# Changing a nanobody against a stress-response A/B barrel protein

The target is a stress-response A/B barrel domain-containing protein from Dikarya.

Target sequence: MAPVTRFAAFKYKPGTTNEQKRASLDGLIKLYEDNAHMVDVGPRGGANNSTEGFDKGFDVVFTVVFKSKAHRDEFVPDPAHLAYKESIMSIVEDVIVYDYEEGVFGY

Starting nanobody, numbered sequentially rather than by an antibody scheme: EVQLVESGGGLVQPGRSLTLSCAASGSRLSEGVAGWYRQAPGKQRELVAAIYGESTGYADSVKGRFTISRDNAKNSIYLQMNSLRPEDTALYYCARIALRFPLKYYWGQGTQVTVSS

Predicted structure:
């Protein structure tokens, strides 16, 4: 079964503190640790340090490689995943998420 | 307008089974995450079970005893609750969670389940 890579980026609300950012990061790490059976790689990520002005205001990115589509689909209704999403609504203004299979473009 | 209507709650003896139903209108339950939450006296509301496509997730306290299912033709979800225990006593809510950020929840009115001799 082909792995599925998730790319996610967060845009923090104005005034979000470093302590709040750290808590969000720690929560994401724990979420994937508790669901390690679904994942081959990650989370891997970091704060944006690009200089060219194409970041659209997003602050941090993470990638995760799920073992398969089925594992990615299992993650969607996972109670810890839903709780994590709820926990970050107070500090995150916007999120981008893309899921893809490496090398599959459809053209 | 999204509406969710639960039914099937009641008083049952420990060890027995109960099936909860939730019918939706104004939104297709197949197009997002749908699930059951419960709130016991003196406790915070907790997710019991959720379904998305063919995938399901359960709270640890109910794994192996409860089963969520969906009937797309009836735009309904169900919670089969087997081997009920007194600690399952709670108000059970049907929920629709929109696949968006920030999360948007739609709630039913709740149906009471009481497990008691």
């Amino acid at each position: 079964m082909a792995p599925v890579t998730r790319f996610a980026a967060f845009k923090y609300k104005p005034g979000t503190t470093n302590e709040q950012k750290r808590a969000s990061l720690d929560g994401l790490i724990k979420l994937y640790e508790d669901n390690a059976h679904m994942v081959d790689v990650g989370p891997r990520g970091g704060a944006n340090n690009s200089t060219e002005g194409f970041d659209k205001g997003f602050d941090v990115v993470f990638t995760v490689v799920f073992k398969s589509k089925a594992h990615r689909d299992e993650f969607v209704p996972d109670p810890a995943h839903l709780a994590y999403k709820e926990s970050i609504m107070s500090i995150v203004e916007d999120v981008i998420v893309y899921d893809y299979e490496e090398g599959v473009f459809g053209y | 307008e999204v509406q969710l209507v639960e039914s099937g709650g009641g008083l049952v003896q420990p060890g027995r089974s109960l099936t909860l139903s939730c019918a939706a209108s104004g939104s297709r339950l197949s197009e997002g995450v749908a699930g059951w939450y419960r709130q016991a006296p003196g406790k915070q509301r907790e997710l019991v079970a959720a379904i998305y496509g063919e995938s399901t997730g359960y709270a640890d306290s109910v794994k192996g005893r409860f089963t969520i299912s969906r009937d797309n033709a009836k735009n309904s979800i169900y919670l089969q609750m087997n081997s009920l225990r007194p600690e399952d006593t709670a108000l059970y809510y049907c929920a629709r969670i929109a696949l968006r950020f920030p999360l948007k929840y739609y709630w039913g009115q709740g149906t009471q389940v009481t497990v008691s001799s």

All structures and binding outcomes here are computed predictions, untested by experiment.

## Y52F, G57S and L103G

Relative to the starting design, our first baseline, Y52F, G57S and L103G make the predicted interaction weaker. In the binder's CDR2, F52 keeps the tyrosine's contacts with target V76 and P77, while S57 adds a hydrogen bond to the backbone of target P77. In CDR3, glycine removes a leucine that lay against target K85, E86 and M89.

Losing that cover on the helix may outweigh the gains, which include a salt bridge from binder R45 to target E86, but the changes are not tested separately.

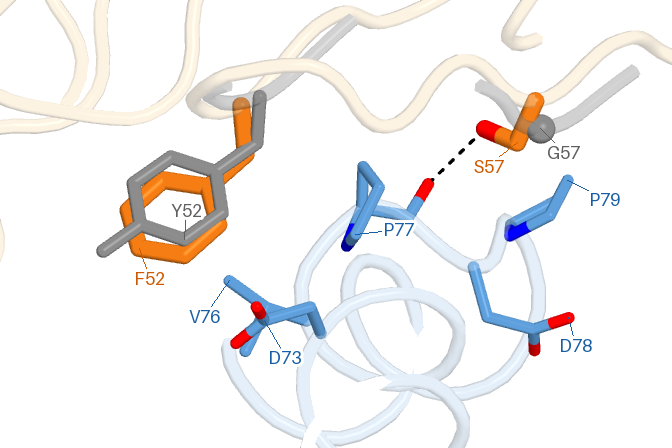
Y52F and G57S beside target D73 and V76 to P79, with old side chains gray, new ones orange and target residues blue. Dashes in these pictures mark polar contacts in a single prediction; the discussion ignores those that don't recur across predictions.

## T56Y

When you put T56Y into the binder, predicted affinity holds about level. Threonine and tyrosine alike only graze target P77, so the larger ring seems to find little to bury at this CDR2 position. The baseline keeps T56.

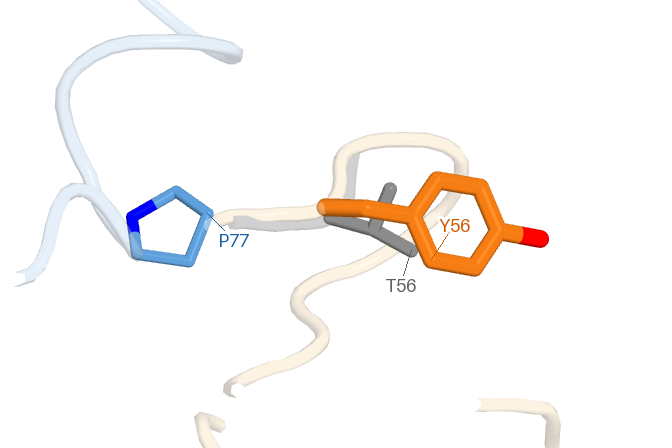
T56Y beside target P77.

## F101I

Consider F101I. Relative to the baseline, computed affinity is greatly lowered. In CDR3, F101 rests against target I88, M89 and the stretch from V92 to V95. The mutant cannot be placed reliably on the target, so its contacts are unknown. A smaller, branched side chain may be a poor substitute for the flat ring in this binding arrangement, and the change is dropped.

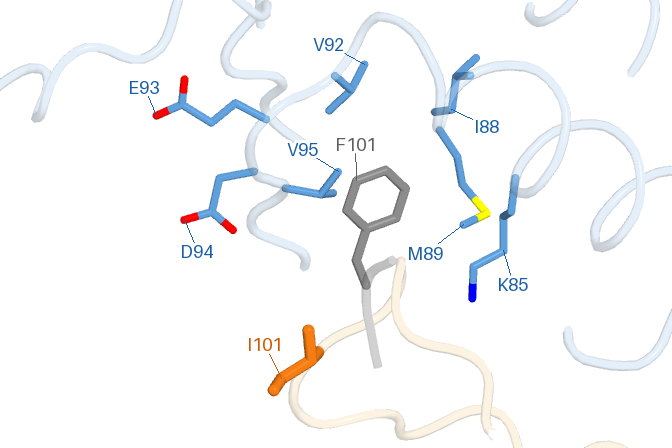
F101I among target K85, I88, M89 and V92 to V95.

## G57S and P102G

Following G57S and P102G, the binder is expected to bind less tightly. Binder S57 again hydrogen bonds to the backbone of target P77. In CDR3, G102 exchanges proline's contact with target M89 for a backbone hydrogen bond to target D94.

Some neighbours gain contacts, but binder A50 and S55 lose their packing against target P77, and binder F101 loses M89. New hydrogen bonds may not repay lost packing and a more flexible loop. Neither change is kept.

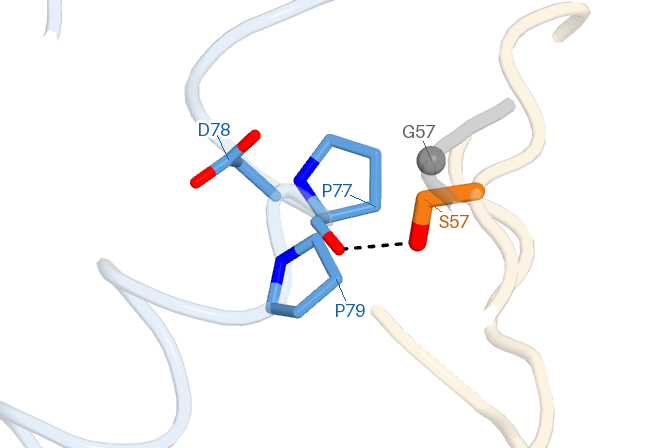
G57S beside target P77, D78 and P79.

## I97V

The prediction for I97V reads as a loss in affinity. In CDR3, I97 just reaches target L82, whereas valine, one carbon smaller, makes no lasting contact. So faint a contact hardly explains the result by itself. The baseline stands.

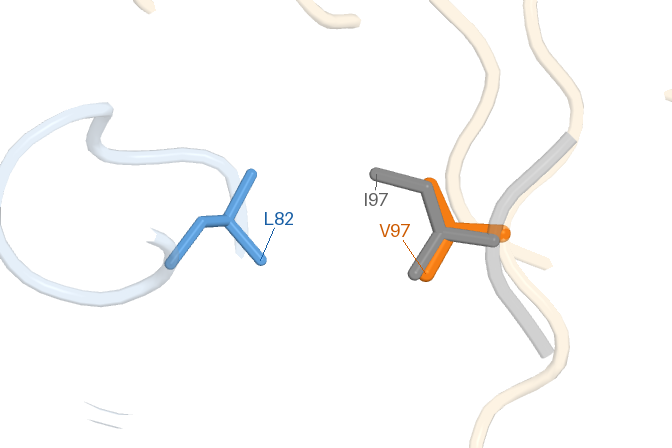
I97V beside target L82.

## V33L

In the V33L mutant, interaction with the target is predicted to be favoured. V33, in CDR1, only skims target V76 and L82, while leucine settles against target P77 and L82. Its extra reach probably fills a gap over this nonpolar patch, with no polar group to bury. V33L enters the baseline.

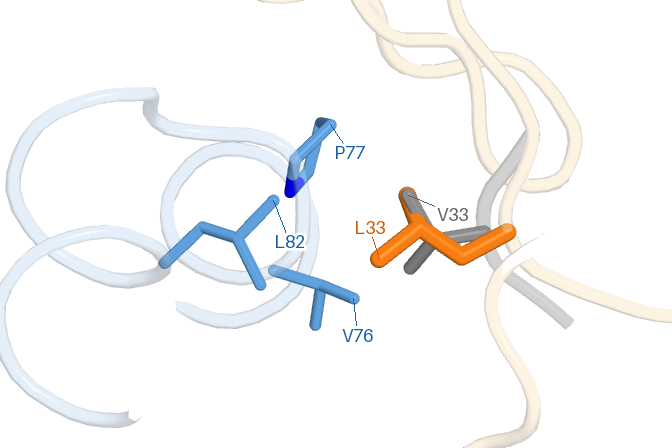
V33L beside target V76, P77 and L82.

## A50M, S55K and I97Y

Relative to the new baseline, A50M, S55K and I97Y make the modelled interaction much weaker. Beforehand, binder A50 and S55 sit against target P77, S55 hydrogen bonds to the backbone of target D73, and binder I97 brushes target L82. The mutant yields no trustworthy binding arrangement. Every replacement is larger, so crowding is plausible, though no single change can be blamed. All are discarded.

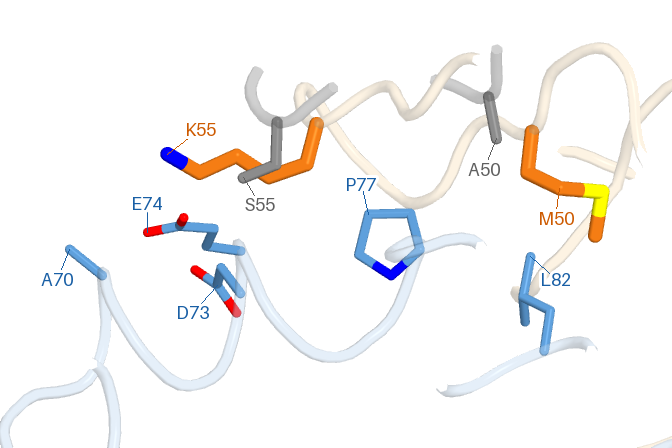
S55K and A50M with target A70, D73, E74, P77 and L82.

## A34T and F101R

When you put A34T and F101R into the binder, predicted affinity rises. Position 34, in CDR1, has no persistent target contact before or after, and R101 gives up the phenylalanine's contacts. The binder shifts: its L33 now meets target V76, I97 meets target L82, and L103 meets target D94. Meanwhile, binder P102 leaves target M89, and binder Y105 loses a hydrogen bond to target E86.

The gain may come from this repositioning, which cannot be assigned to either change alone. Both are carried forward, so a ring at 101 is dispensable in this setting, despite the F101I result.

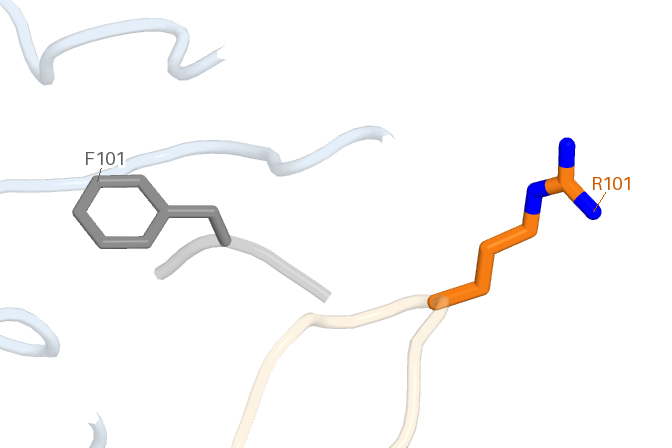
F101R, with the old binder laid onto the new pose and no target residue near enough to draw.

## R100N

Consider R100N. Relative to the baseline, predicted affinity is raised. The CDR3 arginine makes only glancing contact with target V95, whereas asparagine hydrogen bonds to target D94. Binder L103 also gains contact with target V92 and E93. A short, neutral amide may let the loop lie closer to this acidic strand. R100N joins the baseline.

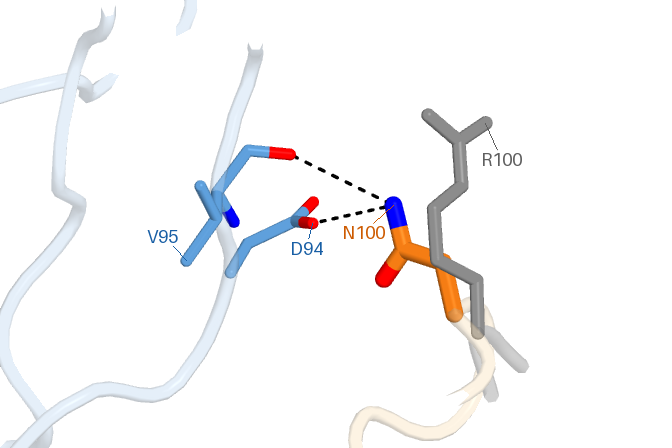
R100N beside target D94 and V95.

## G57F

Following G57F, the binder is expected to bind far less tightly. Binder G57 lightly touches target P77, and no dependable complex emerges with phenylalanine in its place. Serine fitted here in earlier mutants, although both fared worse overall, so there may be room for a small side chain but not a ring. G57 stays.

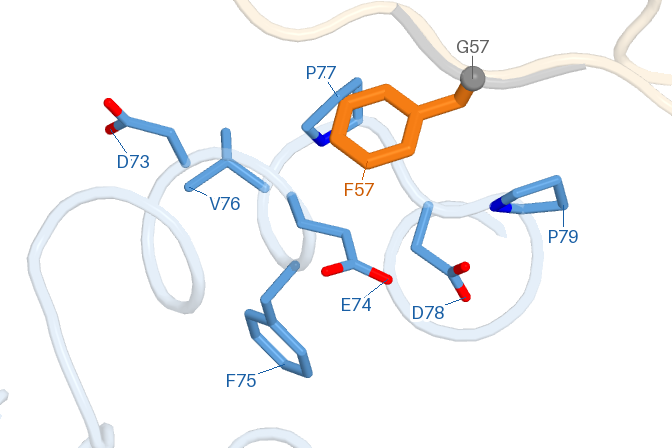
G57F, with the mutant laid onto the earlier design's pose beside target D73 to P79.

## Y105D

For Y105D, the computed verdict is a large loss in affinity. In this baseline, Y105 of CDR3 lies against target E86 and M89 and hydrogen bonds to the E86 backbone. Aspartate trades all this for a salt bridge to target K85.

Binder R101 also pairs with target D94, but binder N100 loses its hydrogen bond and L103 withdraws from target V92 and E93. The salt bridges apparently cannot replace the ring's broad contact and the accompanying fit of the loop. Y105 stays.

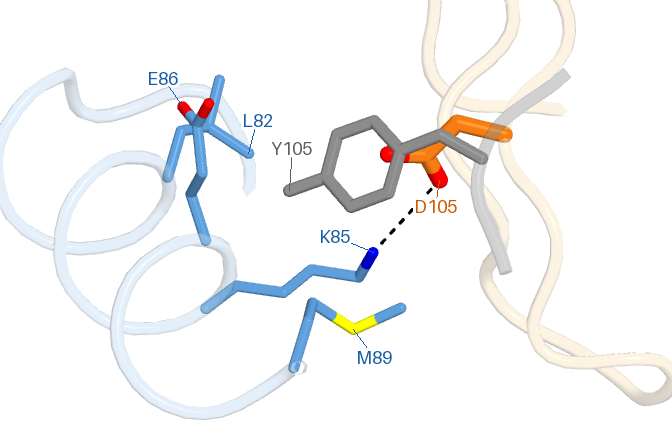
Y105D beside target L82, K85, E86 and M89.

## I97E, L99I and Y105D

With I97E, L99I and Y105D, interaction with the target is predicted to be disfavoured. Binder E97 swaps packing against target L82 for a salt bridge to target K85. Also in CDR3, position 99 remains without a stable contact, and D105 scarcely reaches target M89.

The loss is smaller than with Y105D alone, suggesting that I97E or L99I partly compensates, perhaps because 97 is a better place for an acid. The baseline is unchanged.

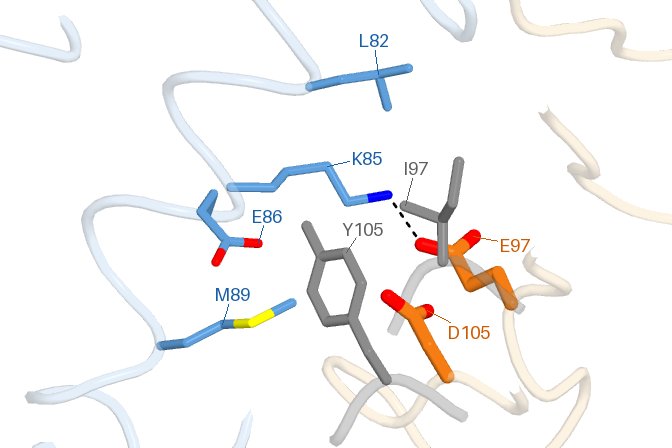
Y105D and I97E with target L82, K85, E86 and M89.

## S55Y

Relative to the baseline, S55Y makes the predicted interaction much weaker. Tyrosine spreads over target A70, D73, E74 and P77, but lacks serine's hydrogen bond to the D73 backbone. Binder Y37 and Y52 gain contacts, while binder L33 loses target L82 and binder N100 loses target D94. Bulk at 55 may disturb the seating of the other loops, even as local contact grows. S55 stays.

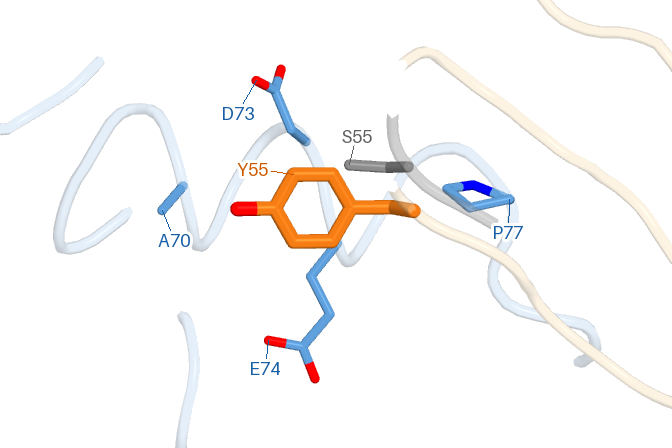
S55Y beside target A70, D73, E74 and P77.

## S55R

When you put S55R into the binder, modelled affinity falls sharply. Arginine forms a salt bridge with target E74 but forfeits serine's hydrogen bond and its fit against target D73 and P77. Binder N100 and L103 also lose contacts with the target strand. Taken with S55Y, this suggests that the site suits a small hydrogen-bonding group better than a long, oppositely charged one. The change is dropped.

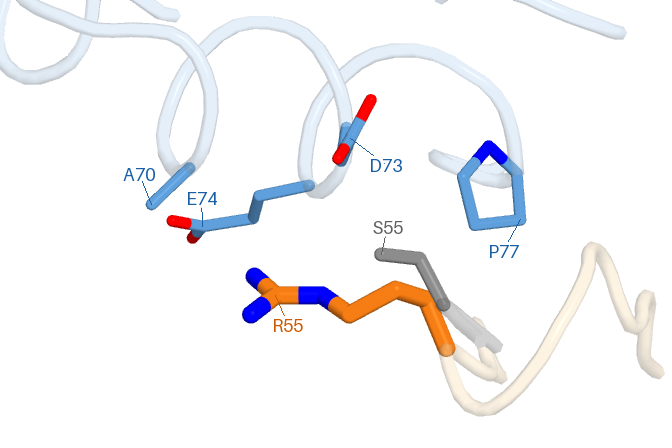
S55R beside target A70, D73, E74 and P77.

## N100D

Consider N100D. Relative to the baseline, expected affinity is lowered. The hydrogen bond to target D94 disappears, and nothing replaces it. Aspartate is about the size of asparagine, but its charged side chain cannot donate a hydrogen bond and is probably repelled by D94. The binder keeps N100.

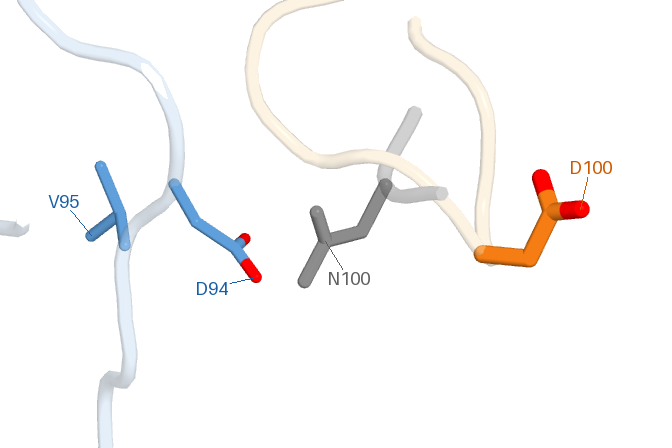
N100D beside target D94 and V95.

## R28T, I97D and A98D

Following R28T, I97D and A98D, the binder is predicted to bind more tightly. Position 28, in CDR1, has no regular target contact in either form. In CDR3, D97 exchanges contact with target L82 for a salt bridge to target K85, and D98 loses alanine's contact with target M89.

Framework Y37 now rests against and hydrogen bonds to target E86, and binder Y52 reaches target D73. These gains appear to outweigh the loss of binder N100's hydrogen bond and some L103 packing. No change is isolated, and all three enter the baseline.

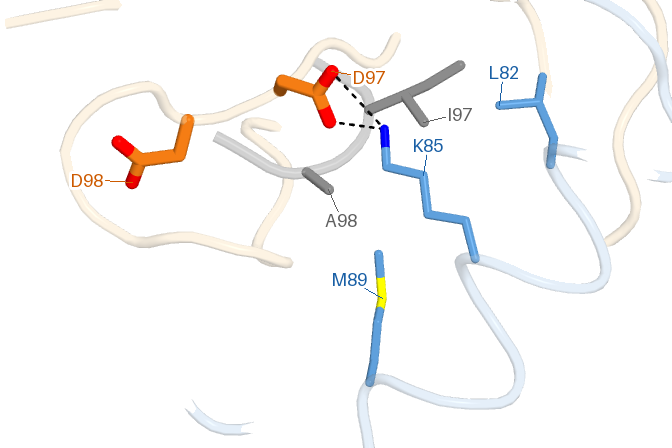
I97D and A98D with target L82, K85 and M89.

## D97E

The prediction for D97E points to a loss in affinity. Glutamate keeps the salt bridge to target K85, which binder L103 now also touches. However, binder Y37 loses target E86, and binder L33 loses target V76. Since the charge is the same, the extra methylene probably alters the spacing across the interface. D97 stays.

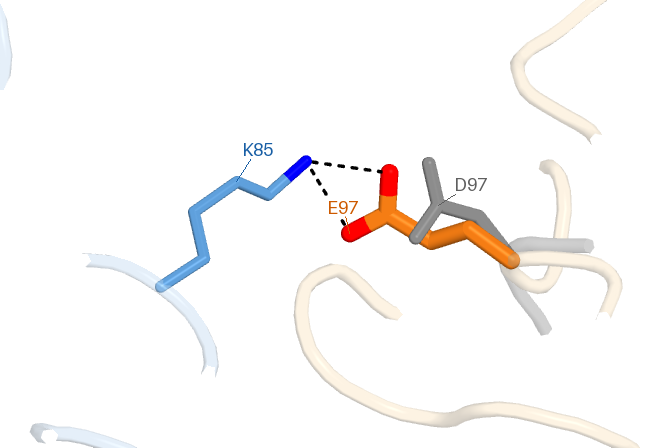
D97E beside target K85.

## R28T, V33L, A34T, I97D, A98D, R100N and F101R together

The best design carries these changes. It is predicted to bind far better than the starting nanobody, and its interface is modelled with confidence.

Final sequence: EVQLVESGGGLVQPGRSLTLSCAASGSTLSEGLTGWYRQAPGKQRELVAAIYGESTGYADSVKGRFTISRDNAKNSIYLQMNSLRPEDTALYYCARDDLNRPLKYYWGQGTQVTVSS

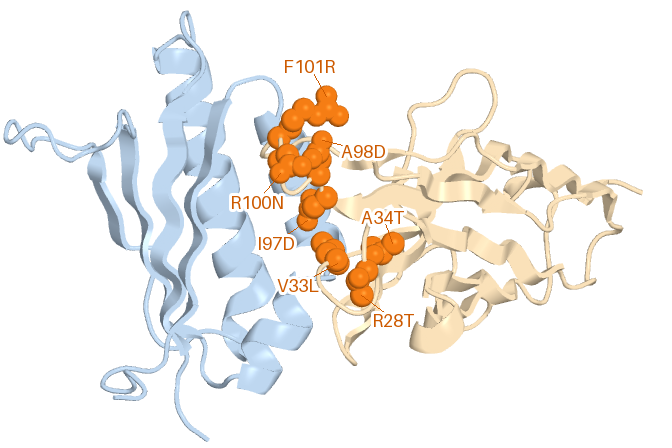
The final complex, with the target pale blue, the binder pale orange and side chains that differ from the start as orange spheres.

## What the predictions favour against this target

Around target V76, P77, P79 and L82, the predictions favour close nonpolar contact, supplied by binder L33, L47, A50 and Y52. Beside this patch, binder position 55 does best with a small serine that hydrogen bonds to the backbone of target D73.

At target K85, E86 and M89, they favour a short acid at binder position 97 to pair with the lysine, and tyrosines at 37 and 105 to combine packing with hydrogen bonds to E86. Binder L103 provides hydrophobic cover for target I88, V92 and V95. Asparagine is the preferred residue tried at binder position 100, although its bond to target D94 is absent from the final model.

The predictions argue against bulky side chains at binder positions 55 and 57, aspartate at 100 or 105, and lengthening D97. Glycine at 102 or 103 is also suspect, though tested only alongside other changes. A new salt bridge or hydrogen bond should always be weighed against the contacts it displaces.